# Mutational analysis of a minibinder against the Sebaldella lactose/cellobiose-specific IIB subunit

The target is the phosphotransferase system lactose/cellobiose-specific IIB subunit from Sebaldella, possibly a single domain of it. Every structure and every binding effect described here comes from a computer model; none is an experimental result.

Target sequence: MDFDRLHILLVCNLGASTSVMVSKMTEVAEKSEKLKDVDIKIDAYPVSTLKEHIKNYDVILAGPQIKHKEKEIQQECDKLDKPFAIINSKDYGMVDGAAILKAAILLKVKHDKKNV

Starting binder sequence: SLEILRLWGLAFGKTDLEAMVPAYRELARQILVEPSDDPADRREYAEARAFFERTEREAEELLREERRRQR

In silico complex, binder last:
């Protein structure tokens, strides 16, 4: 892989649905031959605690339930130079951990290329 | 379908199909957010909407089947 570490912060309005997503994404990452040597960390927190956690992560994802907070979250991410996206609604509803993990990887790769 | 409902049911603390279906419907309502004018965003919304409508129909059929078994 083009990176040694991928720490993902998932924010949503409250924890139970994001715990399911974290579990599926972690399962996919653990089975991935491509990621076997990458330091993977995937955690979920309420969006209200974003400022407390954001600096410890490389990529920020938000659940589609809080898309109305997109500008607010983007502003915090810009302050700390963190790539950010809203999770695709279909991928979220399907619990498609592979698609969501792939989106985070693309954000990380694209962000790292800007800094070259 | 049933696996997706089961996963979301566990997330919402629901253990029976009768409770899982309305919880899933509420989740769909929350995550189907009105798209912007961007054609890609509109396509993603249409795909998500079709998925949730199909999954809801499948969930309702599973509930009808469960009710038949309990008669």
């Amino acid at each position: 892989m083009d990176f040694d570490r991928l720490h993902i912060l998932l924010v949503c309005n409250l924890g139970a649905s994001t715990s399911v997503m974290v579990s599926k994404m972690t399962e996919v990452a653990e089975k991935s031959e491509k990621l076997k040597d990458v330091d993977i960390k995937i955690d979920a927190y309420p969006v209200s605690t974003l400022k407390e956690h954001i600096k410890n992560y490389d990529v920020i994802l938000a659940g589609p339930q809080i898309k109305h907070k997109e500008k607010e979250i983007q502003q915090e991410c810009d302050k700390l130079d963190k790539p950010f996206a809203i999770i695709n609604s279909k991928d979220y509803g399907m619990v498609d951990g592979a698609a969501i993990l792939k989106a985070a990887i693309l954000l990380k790769v694209k962000h790292d290329k800007k800094n070259v | 379908s049933l696996e997706i409902l089961r996963l979301w049911g566990l997330a919402f603390g629901k253990t029976d199909l009768e409770a899982m279906v309305p919880a899933y419907r509420e989740l769909a309502r929350q995550i189907l957010v009105e798209p912007s004018d961007d054609p890609a965003d509109r396509r993603e919304y249409a795909e998500a909407r079709a998925f949730f409508e199909r999954t809801e129909r499948e969930a309702e059929e599973l509930l009808r089947e469960e009710r038949r078994r309990q008669r």

## 1. Q30L + I31T

The first current lead is the starting design, whose placement on the target is not modelled reliably. The contacts of its Q30 and I31, neighbours on the binder's second helix, are therefore unknown. The mutations exchange a polar side chain for a nonpolar one at 30, and do the reverse at 31.

Q30L + I31T is worth a look, because it is predicted to leave binding to the target about where it was. The current lead stays as it is. In the mutant's model, L30 only grazes target Q65. T31 rests against target P64 and S89 and hydrogen-bonds to Q65, while its backbone hydrogen-bonds to S89. Without a dependable pose for the lead, these contacts cannot be compared with the old ones, and they do not explain the unchanged ranking.

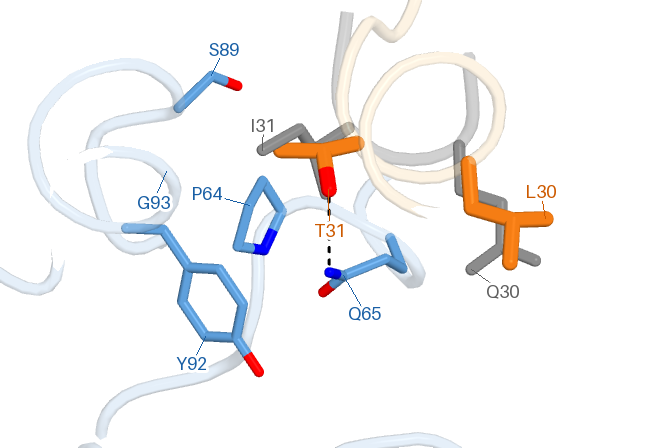
Close-up of Q30L + I31T, with the old side chains in gray, the new ones in orange and target residues P64, Q65, S89, Y92 and G93 in blue. The close-ups each come from a single predicted structure, whose polar contacts are dashed; the discussion ignores those that don't recur across predictions.

## 2. D41S + F51N

Both residues lie on the binder's third helix, and in the current lead neither has a trustworthy set of contacts. D41S removes a negative charge. F51N replaces a large aromatic ring with a small polar amide.

D41S + F51N: no real change in predicted binding. The current lead is kept. The mutant has no reliable pose either, so S41 and N51 cannot be assigned partners on the target. The model offers no structural reason for the result, and it says little about what either position does once the binder is firmly placed.

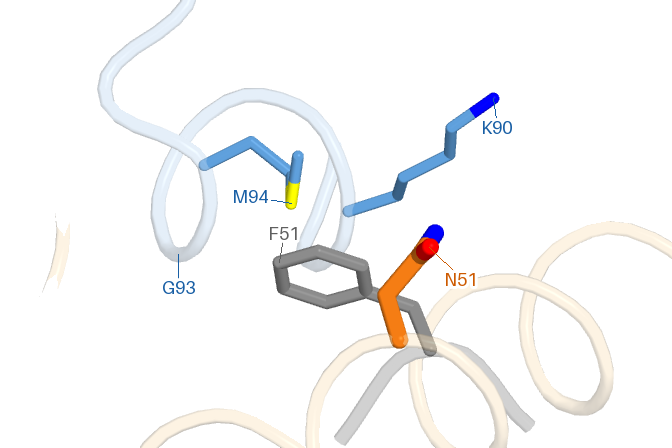
Close-up of F51N, with target residues K90, G93 and M94.

## 3. L27D

L27 sits on the second helix of the binder. Its contacts in the current lead are again undefined. The mutation puts a negatively charged side chain where a nonpolar one was.

Basically, L27D is expected to push binding downward, and the mutant is dropped. D27 has no dependable contacts to report, so the interface itself does not explain the loss. A plausible inference is that position 27 prefers a nonpolar side chain to a charged one.

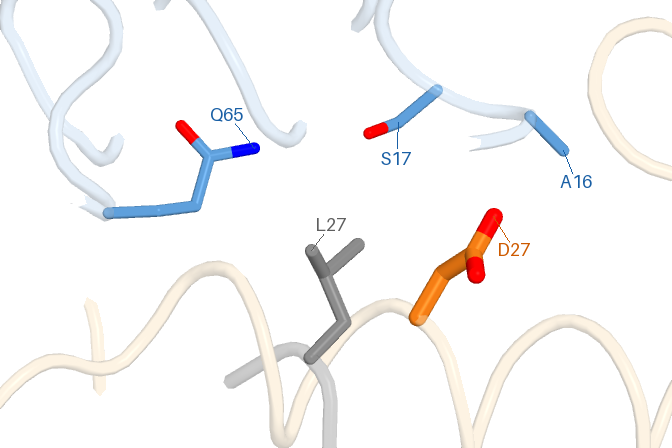
Close-up of L27D, with target residues A16, S17 and Q65.

## 4. L27M + E47D

Here L27 changes to another nonpolar residue, methionine. On the third helix, E47 becomes aspartate, which keeps the negative charge on a shorter side chain. The old contacts of both residues remain unresolved.

L27M + E47D is worth a look, because the model expects it to make almost no difference to binding. The current lead does not change. M27 and D47 have no reliably modelled contacts. Both mutations preserve the basic character of the residue they replace, which may be why the pair is tolerated.

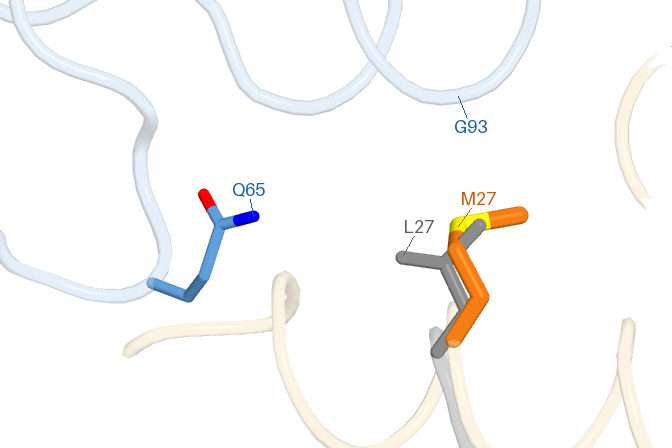
Close-up of L27M, with target residues Q65 and G93.

## 5. V33Q

V33 lies in the loop between the second and third helices. Its partners in the current lead are not known with any confidence. Valine's side chain is nonpolar and cannot hydrogen-bond; glutamine's can.

V33Q: a better binder, by prediction. The mutant becomes the current lead and carries Q33 forward. The Q33 side chain now hydrogen-bonds to the backbone of target Q65 and H68. The likely reason for the gain is that a polar amide can satisfy polar backbone groups that valine cannot.

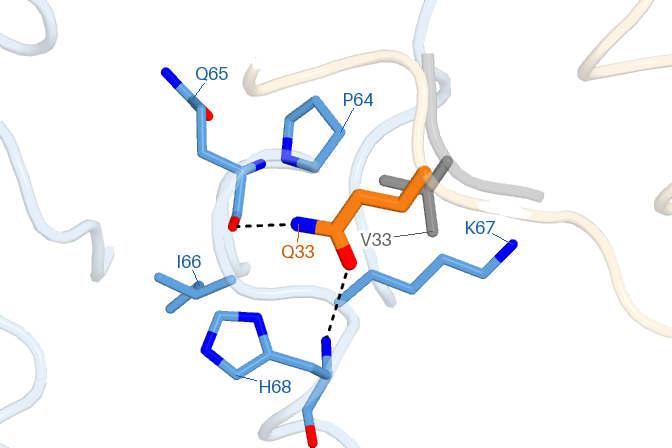
Close-up of V33Q, with target residues P64, Q65, I66, K67 and H68.

## 6. E3T + E47D

E3, on the first helix, has no lasting contact with the target in the current lead. E47, on the third, lies only at the edge of target K90. The mutations remove the charge at 3 and shorten the acidic side chain at 47.

Basically, E3T + E47D is predicted to push binding nowhere, so neither mutation is kept. T3 still finds no steady partner, and D47 stays at the margin of K90 as E47 did. Nearby, binder E44 exchanges a hydrogen bond to target N88 for one to S89. With so little altered at the two positions, an unchanged prediction is unsurprising.

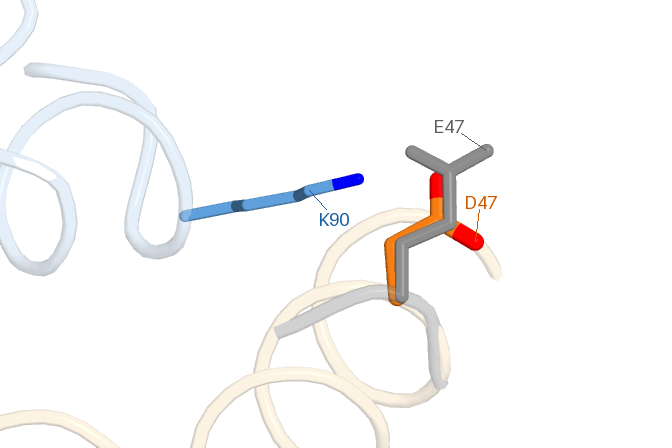
Close-up of E47D, with target residue K90.

## 7. I31V + E47D

In the current lead, I31 packs against target P64, Q65, S89 and Y92, while E47 makes only slight contact with K90. The first mutation trims a nonpolar side chain, and the second shortens an acidic one.

I31V + E47D is worth a look, because it is predicted to improve binding to the target. The mutant becomes the current lead, and both mutations are carried forward. V31 keeps all four of isoleucine's partners, and D47 still makes only marginal contact with K90. A hydrogen bond from binder E44 to target N88 disappears. The listed contacts do not explain the improvement. A smaller nonpolar side chain may simply suit position 31 better, but the pair is not separated here.

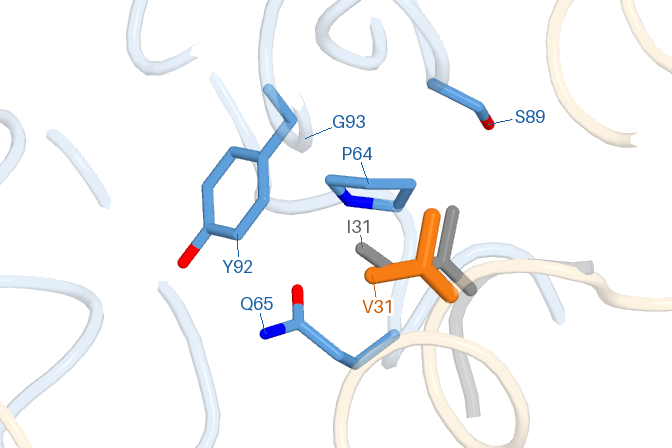
Close-up of I31V, with target residues P64, Q65, S89, Y92 and G93.

## 8. L7V + Q33W

L7, on the first helix, packs against target V95. In the loop, the Q33 side chain hydrogen-bonds to the backbone of Q65 and H68. The mutations shorten the nonpolar side chain at 7 and put a bulky aromatic one at 33.

L7V + Q33W: a far worse binder, according to the model. The current lead stands. V7 touches V20 as well as V95, but W33 packs against S89 and makes neither of glutamine's hydrogen bonds. The salt bridge between binder D41 and target K67 is also lost, as is V31's contact with Y92. New contacts elsewhere, including a salt bridge from binder E3 to target K24, do not compensate. The lost polar contacts at the loop are a likely cause, though L7V may contribute.

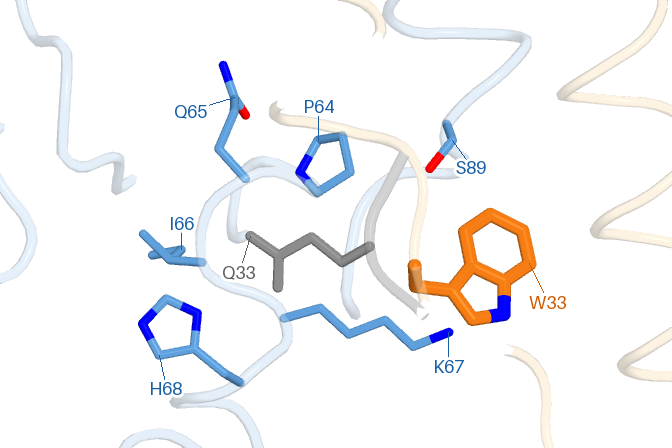
Close-up of Q33W, with target residues P64, Q65, I66, K67, H68 and S89.

## 9. Q33H + P35S

Both positions are in the binder's loop. Q33 hydrogen-bonds to the backbone of target Q65 and H68, and P35 lies just within reach of K67. Histidine at 33 is still polar but has a different shape; serine at 35 is small and polar.

Basically, Q33H + P35S is predicted to push binding downward, and the current lead is retained. H33 hydrogen-bonds to the backbone of P64 instead of Q65 and H68, and S35 loses the faint contact with K67. Binder E44 gains a hydrogen bond to N88, without rescuing the prediction. Polarity alone may not be enough at 33 if the side chain reaches a different partner.

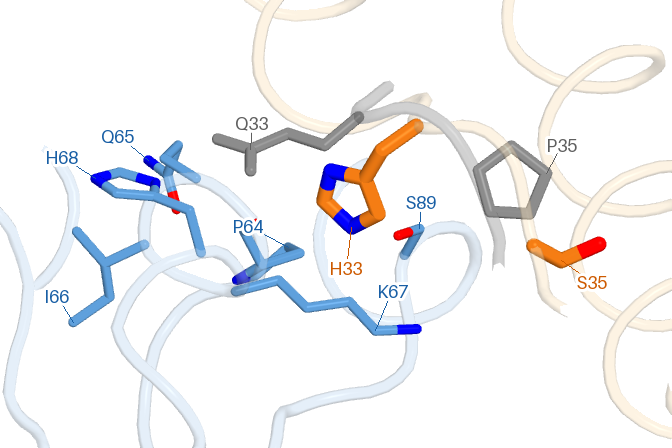
Close-up of Q33H + P35S, with target residues P64, Q65, I66, K67, H68 and S89.

## 10. Q30E + Q33H

In the current lead, Q30 packs against target Q65, and Q33 makes its hydrogen bonds to the backbone of Q65 and H68. Q30E introduces a negative charge on the second helix, and Q33H brings histidine to the loop.

Q30E + Q33H is worth a look, because it is expected to impair binding to the target. Neither mutation is kept. E30 has only light contact with P64 and Q65. H33 packs on K67 and hydrogen-bonds to the backbone of P64, so glutamine's two bonds are gone. The salt bridge between binder D41 and target K67 also disappears. Losing these polar contacts plausibly weakens the interface, but the model does not divide the blame between the mutations.

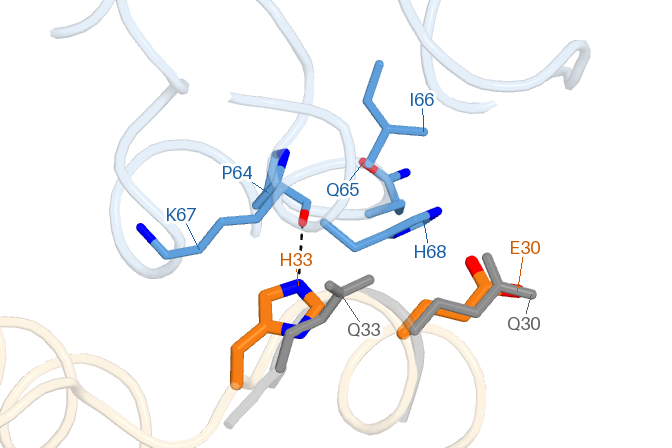
Close-up of Q30E + Q33H, with target residues P64, Q65, I66, K67 and H68.

## 11. Y24F + E56I

Y24, on the second helix, makes only a glancing contact with target G93. E56, on the third, has no steady contact at all. One mutation removes a hydroxyl group, and the other replaces a charged side chain with a nonpolar one.

Y24F + E56I: a far better binder, in the model's estimate. The mutant becomes the current lead, with F24 and I56 both carried forward. Neither new residue makes a steady contact with the target, so the interface does not account for this large gain. Both mutations make the binder less polar, which might help it indirectly, but that remains a guess.

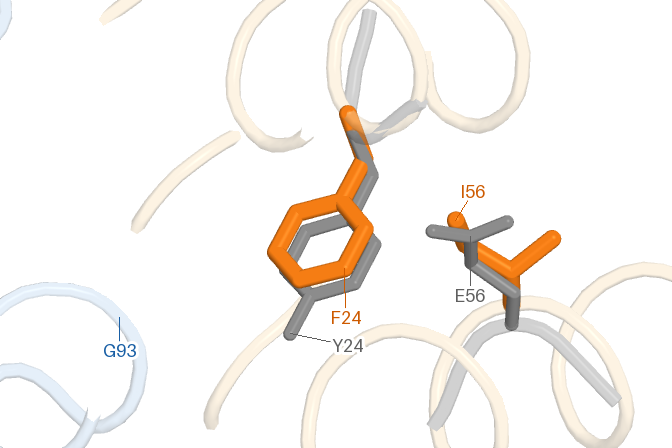
Close-up of Y24F + E56I, with target residue G93.

## 12. D41P + F52Y

D41 forms a salt bridge with target K67, and F52 packs against G93. Both are on the third helix. Proline removes the charge at 41, while tyrosine adds a hydroxyl group to the ring at 52.

Basically, D41P + F52Y is predicted to push binding downward, and the current lead holds. P41 has no steady contact. Y52 still packs on G93 and adds hydrogen bonds to the backbone of S89 and G93. On the first helix, binder W8 moves off target V20 and M21 and onto G93. The lost charge pair is one likely cost, apparently not repaid by tyrosine's new bonds.

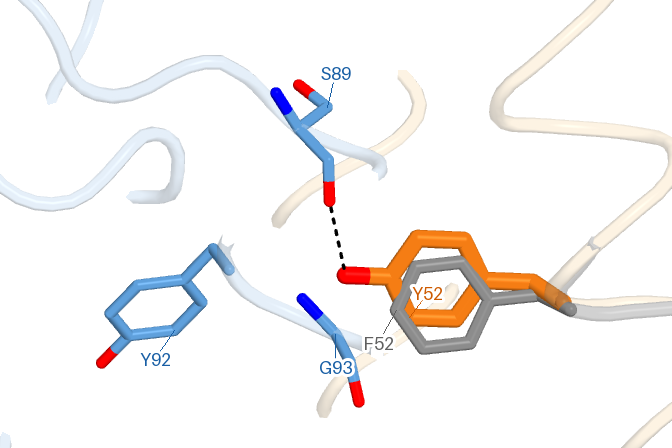
Close-up of F52Y, with target residues S89, Y92 and G93.

## 13. Q33L + A40E

In the current lead, the Q33 side chain hydrogen-bonds to H68 and to the backbone of Q65. A40, at the start of the third helix, has no steady contact. The loop residue becomes nonpolar, and the helix residue gains a negative charge.

Q33L + A40E is worth a look, because the model expects it to impair binding to the target. The current lead is unchanged. L33 only brushes P64 and K67, and E40 finds no partner. Elsewhere, binder L7 gains a contact with K24, and E44 gives up its contact with N88. Leucine's side chain cannot hydrogen-bond, which probably matters here, although A40E is not tested separately.

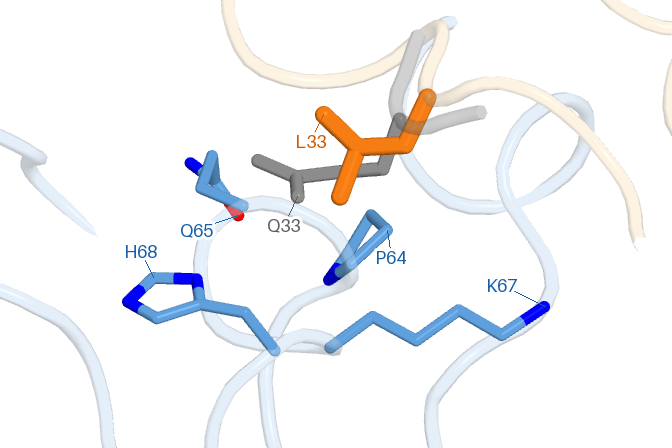
Close-up of Q33L, with target residues P64, Q65, K67 and H68.

## 14. A19G + F51W

A19, on the second helix, has no steady contact with the target. F51, on the third, packs against K90, G93 and M94. The mutations remove a methyl group at 19 and enlarge the aromatic side chain at 51.

A19G + F51W: a better binder, as predicted by the model. Both mutations enter the current lead. G19 remains without a partner, and W51 packs against the same three target residues as phenylalanine did. Binder W8 loses its contact with V20. Tryptophan's larger aromatic surface may strengthen the packing at 51, but a contribution from A19G cannot be excluded.

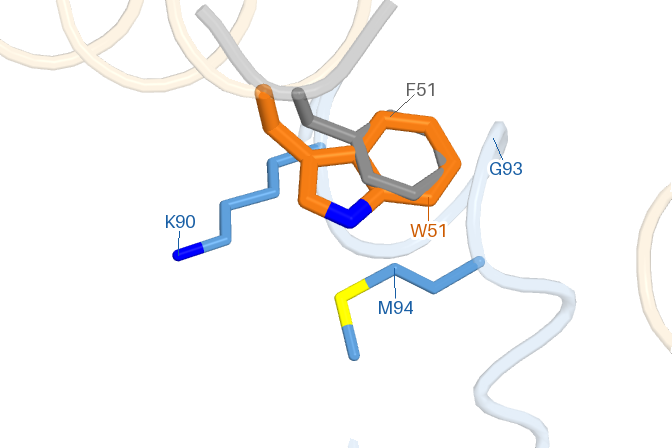
Close-up of F51W, with target residues K90, G93 and M94.

## 15. P22A + R67E

P22, on the second helix, and R67, near the far end of the third, both lack steady contacts with the target. The mutations replace proline with a small nonpolar residue and reverse a charge.

Basically, P22A + R67E is predicted to push binding nowhere, and the current lead is left as it was. A22 and E67 have no steady contacts either. Their absence from the interface fits the unchanged prediction.

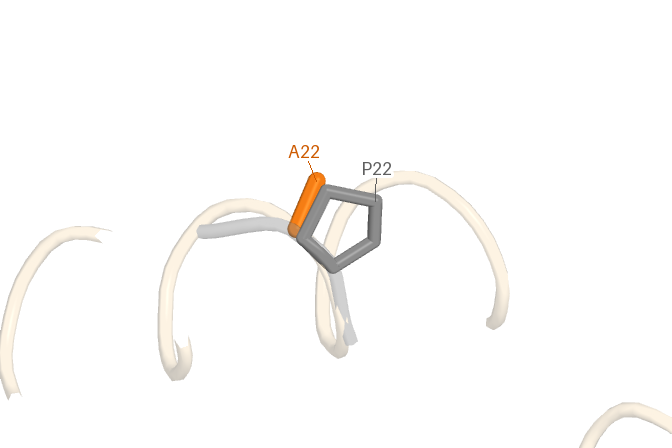
Close-up of P22A, with no target residue near enough to be drawn.

## 16. Q30E + E34P

Q30 packs against target Q65, and E34, in the loop, makes slight contact with K67. The first mutation adds a negative charge, while the second removes one.

Q30E + E34P is worth a look, because it is predicted to leave binding to the target essentially unmoved. The current lead remains in place. E30 still packs on Q65, and P34 still lies at the edge of K67. Binder Q33 loses its hydrogen bond to the backbone of Q65, yet the prediction does not fall. The preserved contacts at 30 and 34 may help to explain the tolerance.

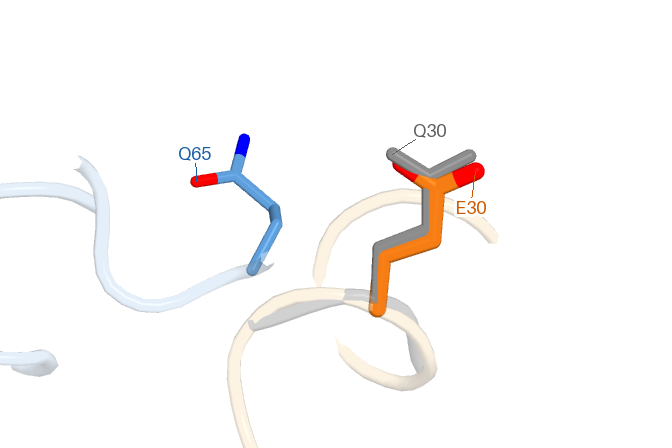
Close-up of Q30E, with target residue Q65.

## 17. D41G + A48S

D41 holds its salt bridge with target K67, and A48 packs against S89 and K90. Both are on the third helix. Glycine has no side chain to carry a charge, and serine adds a hydroxyl group at 48.

D41G + A48S: a worse binder, on the model's prediction. The current lead stays. G41 has no steady contact. S48 hydrogen-bonds to the backbone of K90 and still packs on that residue, but no longer on S89. Binder S36 gains a hydrogen bond to K67, which does not offset the overall loss. Removing the charge opposite a lysine is a likely reason, with the effect of A48S unresolved.

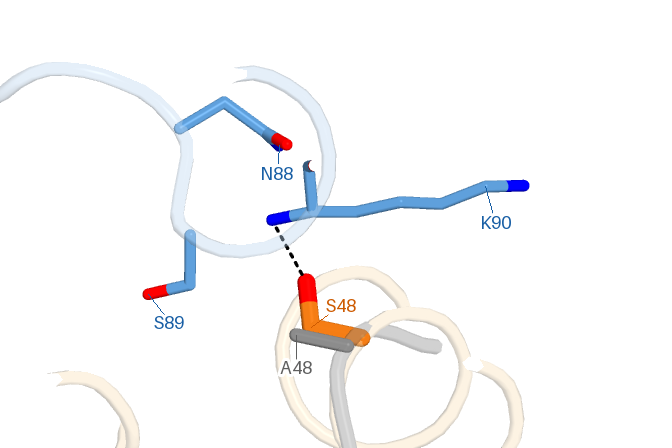
Close-up of A48S, with target residues N88, S89 and K90.

## The final lead

The overall best is the mutant from section 14. It combines A19G, Y24F, I31V, V33Q, E47D, F51W and E56I, and it is predicted to bind far better than the starting design, with a confidently modelled interface.

Final binder sequence: SLEILRLWGLAFGKTDLEGMVPAFRELARQVLQEPSDDPADRREYADARAWFERTIREAEELLREERRRQR

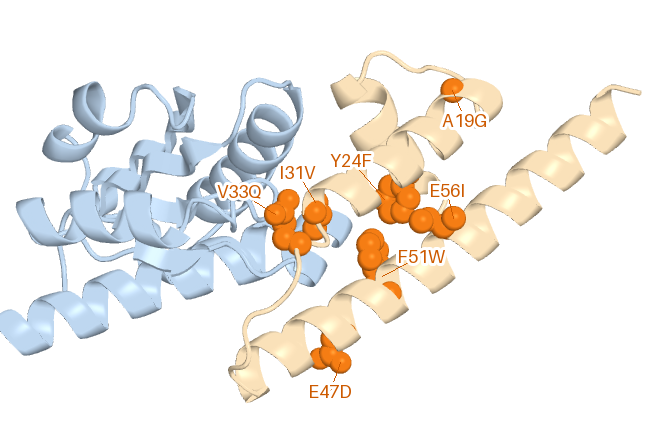
The whole final complex, with the target in pale blue, the binder in pale orange and the side chains that differ from the start as orange spheres.

## What this target wants from a binder

The predictions favor a polar loop residue flanked by nonpolar packing. At binder position 33, glutamine suits target Q65 and H68 best among the residues tried. Histidine, tryptophan and leucine all fare worse, though always alongside another mutation. Position 31 favors a compact nonpolar side chain against P64, Q65, S89 and Y92; valine is in the best design, but its benefit is not isolated from E47D.

On the third helix, a broad aromatic residue at 51 fits K90, G93 and M94, with A19G sharing any credit for tryptophan. Phenylalanine at 52 and alanine at 48 are the safer choices, since tyrosine and serine gain hydrogen bonds without a better prediction. Both were tested together with the loss of D41. An acidic residue at 41 is favored opposite K67: proline and glycine accompany losses, while serine was neutral only in the unreliably placed starting design.

On the first helix, L7, W8, A11 and F12 supply mostly nonpolar contacts, chiefly with S17, V20, Y92 and V95. They are sensible to keep, but barely tested. Position 30 tolerates glutamate in one pairing, so its exact identity seems less critical.

The predictions advise against a charge at 27 and against trading the glutamine at 33 for bulk or a purely nonpolar side chain. They also caution against judging a mutation by its new contacts alone: the large gain with Y24F + E56I comes from positions without steady target contacts, and its cause remains open.